Biochemist: The target is a DUF1844 domain-containing protein, with this sequence: MSDTSPAASPASHDAPQTPGFDAMTRDIADVPAVEVITTVAVHLMSAAAVNLGLAEEGEAHKDLDEARKLIQALAGLMDASATEISSFHAAPLRDGLKSLQLAFREASLVPDEPGQGPGEKYTGPVFG

The starting design is a 63-residue minibinder: PKKKLEAFFQDILDGIEAQAERMLEETGDPNDPEYQDFLEYIDLMASAFAGKLEEFDEIFKNN

Folding the sequences together gives this model.
Amino acid sequence: MSDTSPAASPASHDAPQTPGFDAMTRDIADVPAVEVITTVAVHLMSAAAVNLGLAEEGEAHKDLDEARKLIQALAGLMDASATEISSFHAAPLRDGLKSLQLAFREASLVPDEPGQGPGEKYTGPVFG
Amino acid sequence: PKKKLEAFFQDILDGIEAQAERMLEETGDPNDPEYQDFLEYIDLMASAFAGKLEEFDEIFKNN
Repeated sequence: MSDTSPAASPASHDAPQTPGFDAMTRDIADVPAVEVITTVAVHLMSAAAVNLGLAEEGEAHKDLDEARKLIQALAGLMDASATEISSFHAAPLRDGLKSLQLAFREASLVPDEPGQGPGEKYTGPVFG
Repeated sequence: PKKKLEAFFQDILDGIEAQAERMLEETGDPNDPEYQDFLEYIDLMASAFAGKLEEFDEIFKNN
């Protein structure tokens, strides 16, 4: 007996105030692991980007110590999970990680030596 | 101020969309289940990025 979820989708135009509400309310027991991992990775990417000053013109929220922690966590997540989520799903997360590592280096007054930047113990040295 | 963050997210999405194009070229079948799963992944990523941009707008809009 297969799931008949198509009938559940078309009848739910009544979500009144939040256009993405039904996408946000799924029972976690029904969320595939790749989606959970991707969502966590996006949280880490976004927080790191804010701490690198990418969300604003000034440096009010720039905090390289916090950015380093977040990039390190993202790299560890990718190292642990990349073979468990397909290469298709892992590739864009790795590209984002590399972009953050390069942005961290550019934001640093004294850049780390190659191999010493955040996440580089998992990814190896990052060159831009 | 958020243009740099939008560009960062858009670069990732552009890469994902380019990968979807390569998948379709290789399979030759737009109904291929793996290709369709990847299109859903694109929607997931785009929605996640859009949500973060809205969240940061509220955080930063009044300095």

Where does it sit?

Structural biologist: Its two helices cover a mostly helical site, spanning target residues Val34 to Val50 and Phe88 to Leu100, plus loop residues from Leu54 to His61. Every structure and binding outcome here is predicted rather than measured.

Biochemist: What does Y41H do, in the binder's second helix?

Structural biologist: Computed binding goes down. Tyr41 rests against target Thr38, His89 and Pro92 and hydrogen-bonds to the His89 backbone. With histidine, no reliable pose emerges, perhaps because the shorter, more polar side chain cannot span that space.

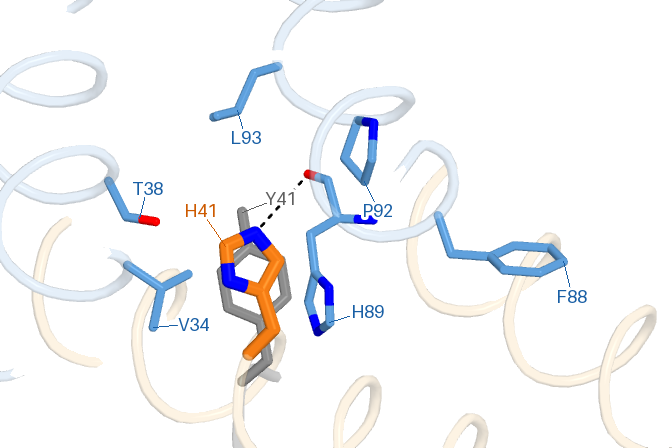
Y41H near target Thr38, His89 and Pro92, with the old side chain gray, the new one orange and target residues blue. Throughout, dashed lines are the polar contacts of just the one model drawn; the text counts only contacts that most of the models share.

Biochemist: And P1S, at the binder's N-terminus?

Structural biologist: Predicted binding is about the same. Both residues hydrogen-bond to target Glu56, backbone to backbone, so the side chain probably matters little. Elsewhere, binder Phe60 gains target Glu57, while binder Ile12 loses target Pro92.

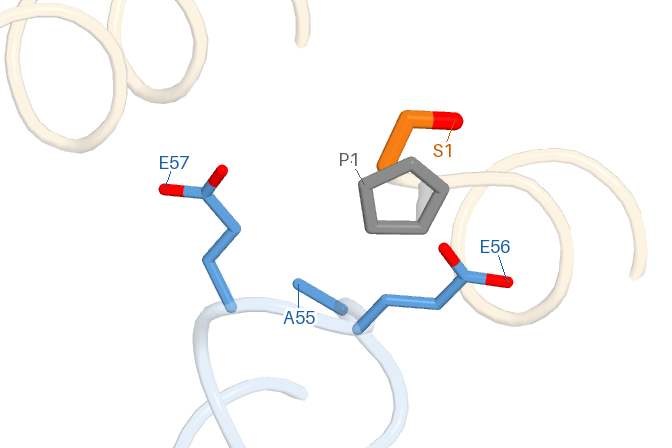
P1S beside target Ala55, Glu56 and Glu57.

Biochemist: What about K2L, next door?

Structural biologist: Computed binding holds steady. Lys2 only grazes target Leu54 and Ala55, whereas leucine settles against Ala55. However, binder Pro1 loses its hydrogen bond to target Glu56, which may cancel any gain.

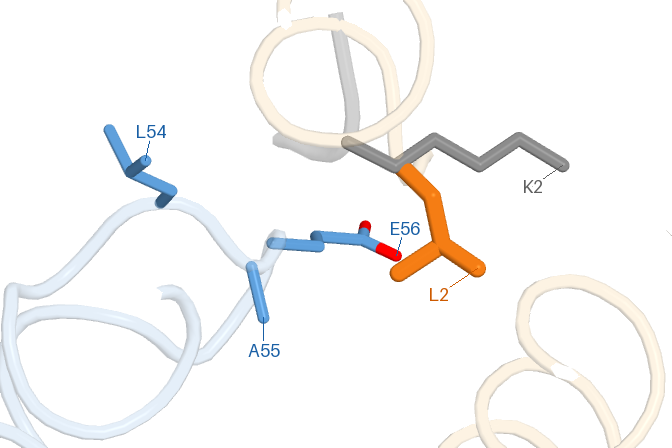
K2L with target Leu54, Ala55 and Glu56.

Biochemist: How does E34A fare, in the second helix?

Structural biologist: It makes little difference to predicted binding. Glu34 leans on target Phe88, and alanine makes no consistent contact, so that interaction looks dispensable.

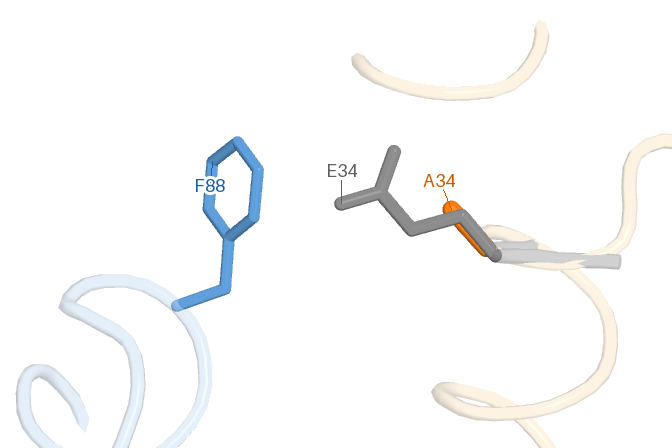
E34A next to target Phe88.

Biochemist: And M45S, further along that binder helix?

Structural biologist: It is predicted to weaken binding. The methionine nestles among target Thr38, Val42 and Leu93, and the serine candidate cannot be placed with confidence. A small polar residue probably leaves this largely nonpolar patch unfilled.

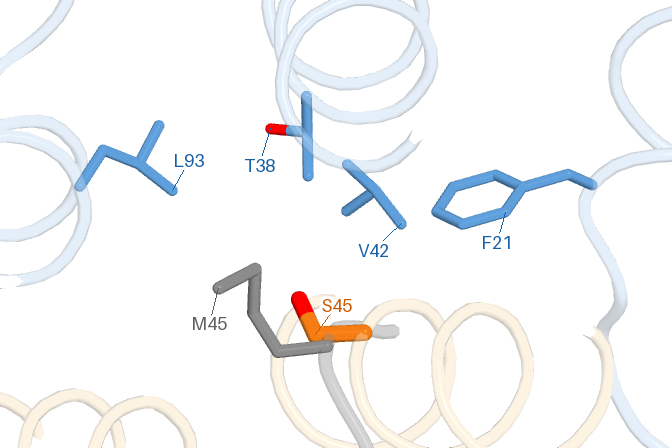
Binder edit M45S with target Thr38, Val42 and Leu93.

Biochemist: What happens with F8K, in the first helix?

Structural biologist: That candidate is predicted to bind worse. Phe8 lies against the target's Met45, Gly96, Ser99 and Leu100. Lysine leaves the pose uncertain, plausibly because burying a charge there is costly.

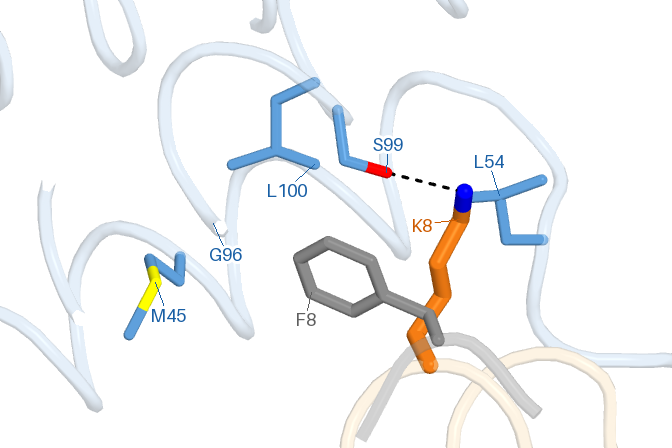
F8K among target Met45, Gly96, Ser99 and Leu100.

Biochemist: What about Y41Q?

Structural biologist: Computed binding drops, so the starting design remains the baseline. There is no dependable pose to inspect, but glutamine lacks the ring that tyrosine sets against target Thr38, His89 and Pro92.

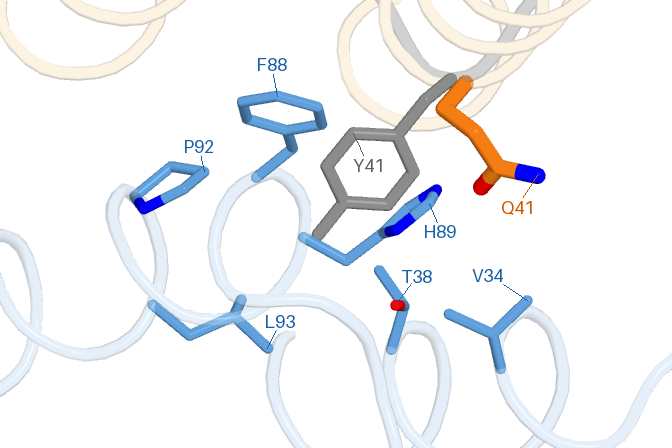
Y41Q laid onto the earlier design's pose, near target Thr38, His89 and Pro92.

Biochemist: Suppose P1S is combined with F9Y, in the first helix?

Structural biologist: Computed binding goes up, and both edits enter the baseline. Phe9 only brushes target Ser46, but tyrosine, with its added hydroxyl, hydrogen-bonds to it. Ser1 keeps the backbone bond to target Glu56 and also touches Glu57. Since P1S alone is neutral, F9Y is the likelier cause.

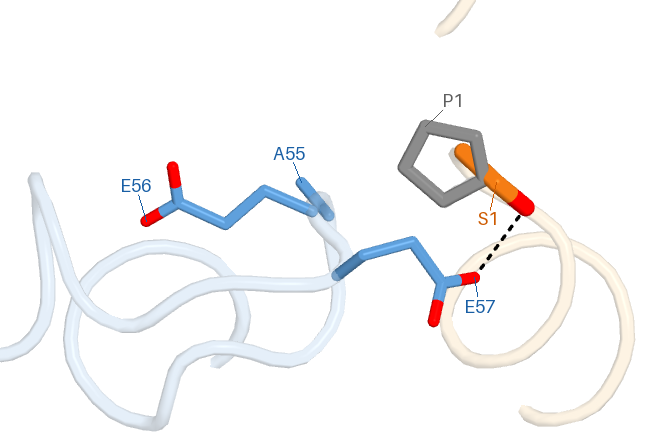
P1S, one of the paired edits, beside target Ala55, Glu56 and Glu57.

Biochemist: What do Y41F and F60Y do together?

Structural biologist: They are predicted to weaken binding. Binder Phe41 still meets target Thr38 and His89 but, lacking the hydroxyl, loses the bond to the His89 backbone. Near the binder's C-terminus, Phe60 sits against target Ala55 and His61, while Tyr60 only skims Glu57. Either edit could be responsible.

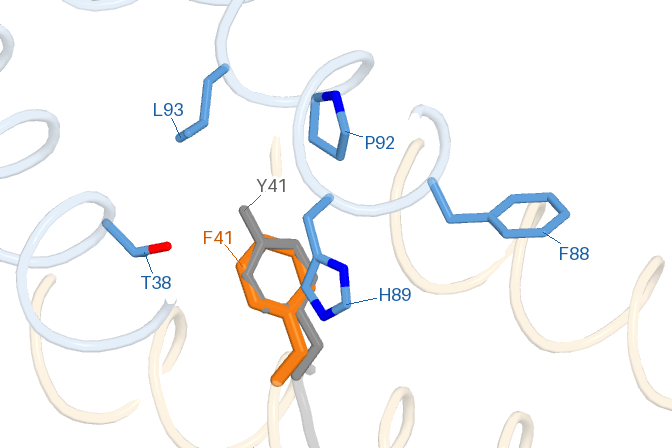
Y41F with target Thr38, His89 and Pro92.

Biochemist: And Y41Q on this baseline?

Structural biologist: Again, computed binding goes down. Glutamine hydrogen-bonds to target Thr38 and touches His89 and Pro92, but misses the His89 backbone bond. Binder Ser1, Leu5 and Met45 lose their links to target Glu56, Ala55 and Val42, respectively. New contacts from binder Met45 to target Pro92 and binder Phe60 to target Glu57 apparently do not compensate.

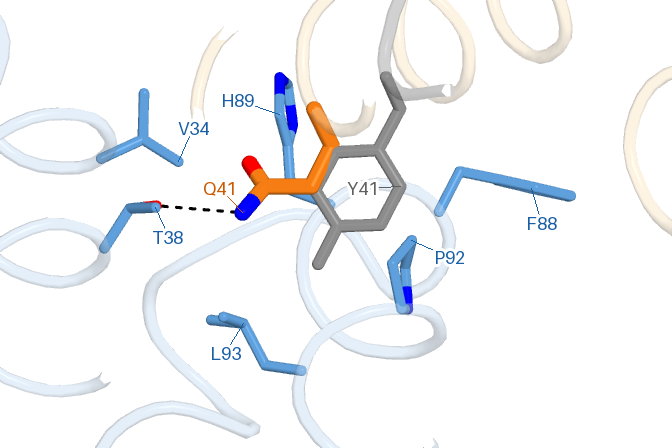
Y41Q among target Thr38, His89 and Pro92.

Biochemist: How does F8L compare?

Structural biologist: Predicted binding is essentially unchanged. Leucine only lightly touches target Ala49, Gly96, Ser99 and Leu100, giving up phenylalanine's closer fit. Set beside the lysine result, this suggests that nonpolar character matters more here than a ring.

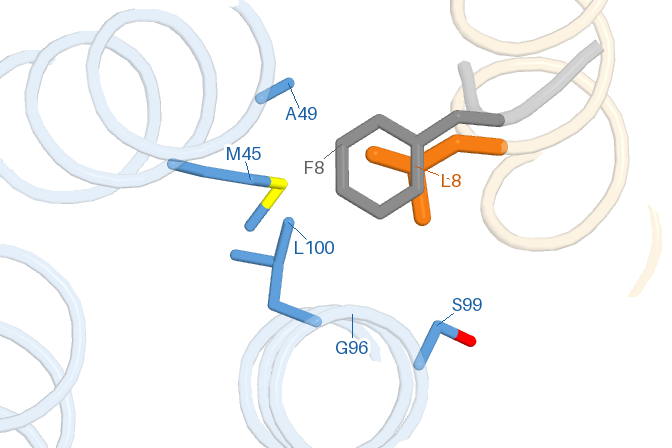
F8L near target Met45, Ala49, Gly96, Ser99 and Leu100.

Biochemist: What about I12T, one helical turn along?

Structural biologist: This candidate is predicted to bind far worse. Ile12 covers target Pro92 and Gly96, and threonine yields no trustworthy pose. Glycine's lack of a side chain leaves room that the smaller, more polar threonine may fill poorly.

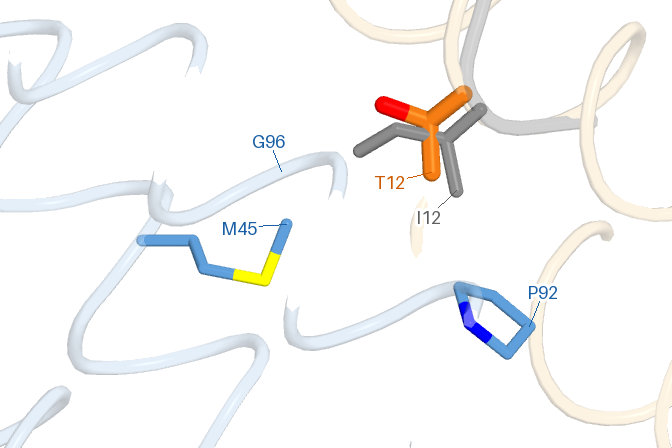
I12T with target Met45, Pro92 and Gly96.

Biochemist: And Y9Q?

Structural biologist: Computed binding falls sharply. Tyr9 hydrogen-bonds to target Ser46, whereas the glutamine candidate has no clear placement. Glutamine can form hydrogen bonds too, and the original phenylalanine supports a pose without one, so the ring's bulk probably matters.

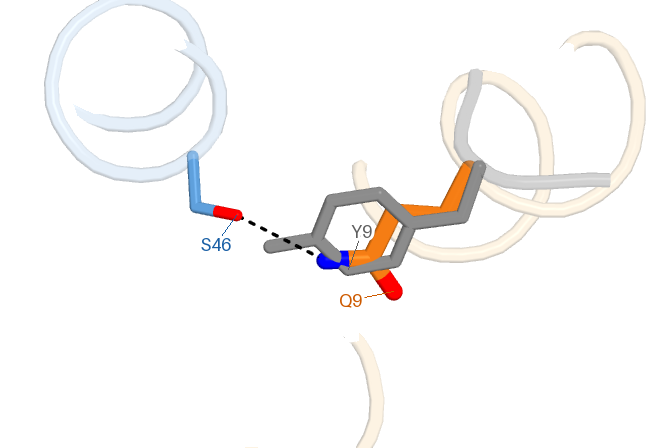
Y9Q beside target Ser46.

Biochemist: What does A48L do, in the second helix?

Structural biologist: It is predicted to strengthen binding, and it joins the baseline. Alanine reaches only target Val42, while leucine extends to Thr38 and Thr39 as well. It likely fills spare room against that methyl-rich face of the helix.

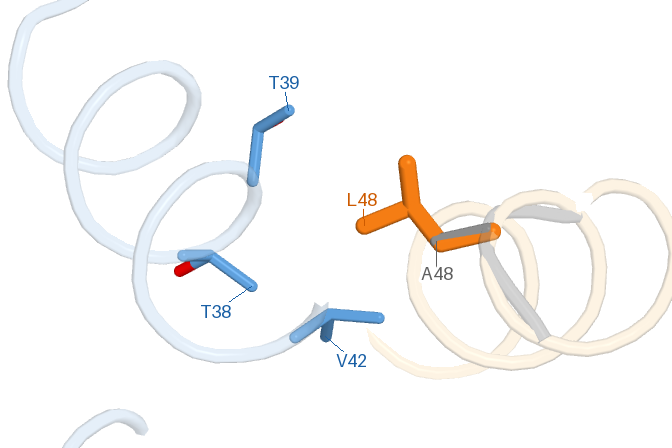
A48L with target Thr38, Thr39 and Val42.

Biochemist: How about F8L together with E34D?

Structural biologist: Computed binding stays level, so neither is kept. Leu8 makes only glancing contact with the target patch that Phe8 covers, from Met45 and Ala49 across to Leu100. Asp34 has no steady hold on target Phe88, while binder Ile12 picks up target Met45. Both edited positions again seem to allow some trimming.

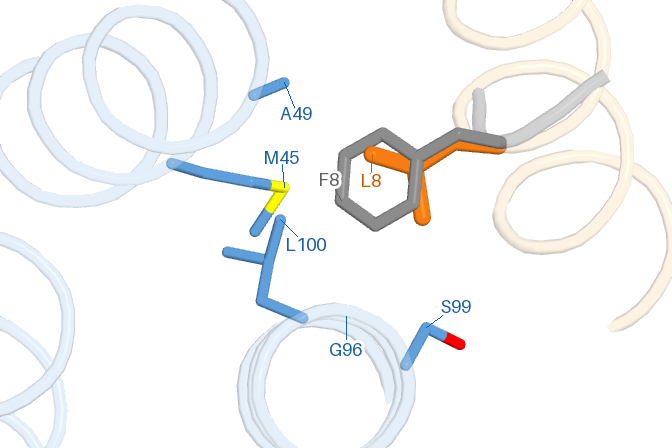
F8L, one of the paired edits, near target Met45, Ala49 and Leu100.

Biochemist: And I16M, in the first helix?

Structural biologist: That candidate is predicted to bind far better and becomes the baseline. Isoleucine and methionine both rest on target Pro92, so the contacts do not explain the gain. The flexible, unbranched methionine may simply fit more comfortably.

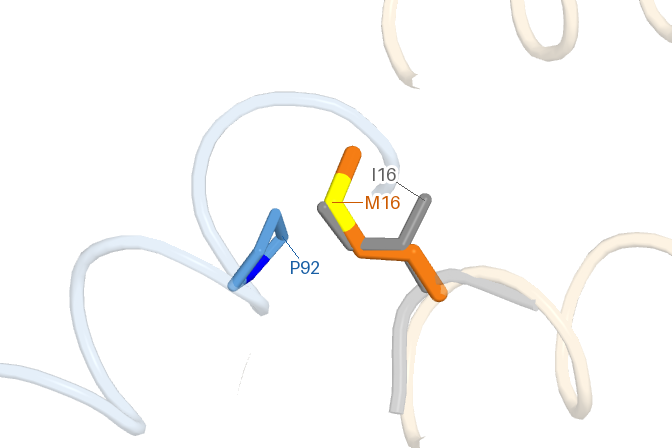
I16M beside target Pro92.

Biochemist: Which candidate ranks highest overall?

Structural biologist: The one carrying P1S, F9Y, I16M and A48L. Its modelled interface is confident, and it is predicted to bind far better than the start. Its sequence is: SKKKLEAFYQDILDGMEAQAERMLEETGDPNDPEYQDFLEYIDLMASLFAGKLEEFDEIFKNN

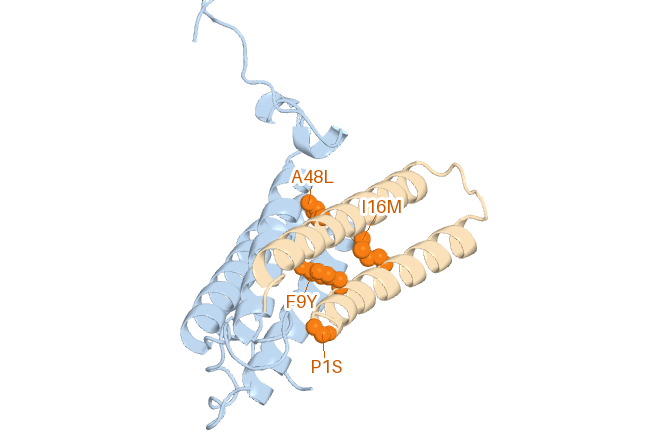
The final complex, with the target pale blue, the binder pale orange and side chains that differ from the start as orange spheres.

Biochemist: So what does this target want from a binder?

Structural biologist: The predictions favor a nonpolar core with well-placed tyrosines. Binder Ile12 and Met16 cover target Pro92, while binder Met45 and Leu48 gather around target Val42. Binder Tyr9 hydrogen-bonds to target Ser46, and binder Tyr41 to the backbone of target His89.

Binder position 8 accepts phenylalanine or leucine, and positions 1, 2 and 34 tolerate the edits tried. The predictions disfavor lysine at 8, smaller polar residues at 12 and 45, glutamine in place of either tyrosine, histidine at 41, and the pairing of Y41F with F60Y.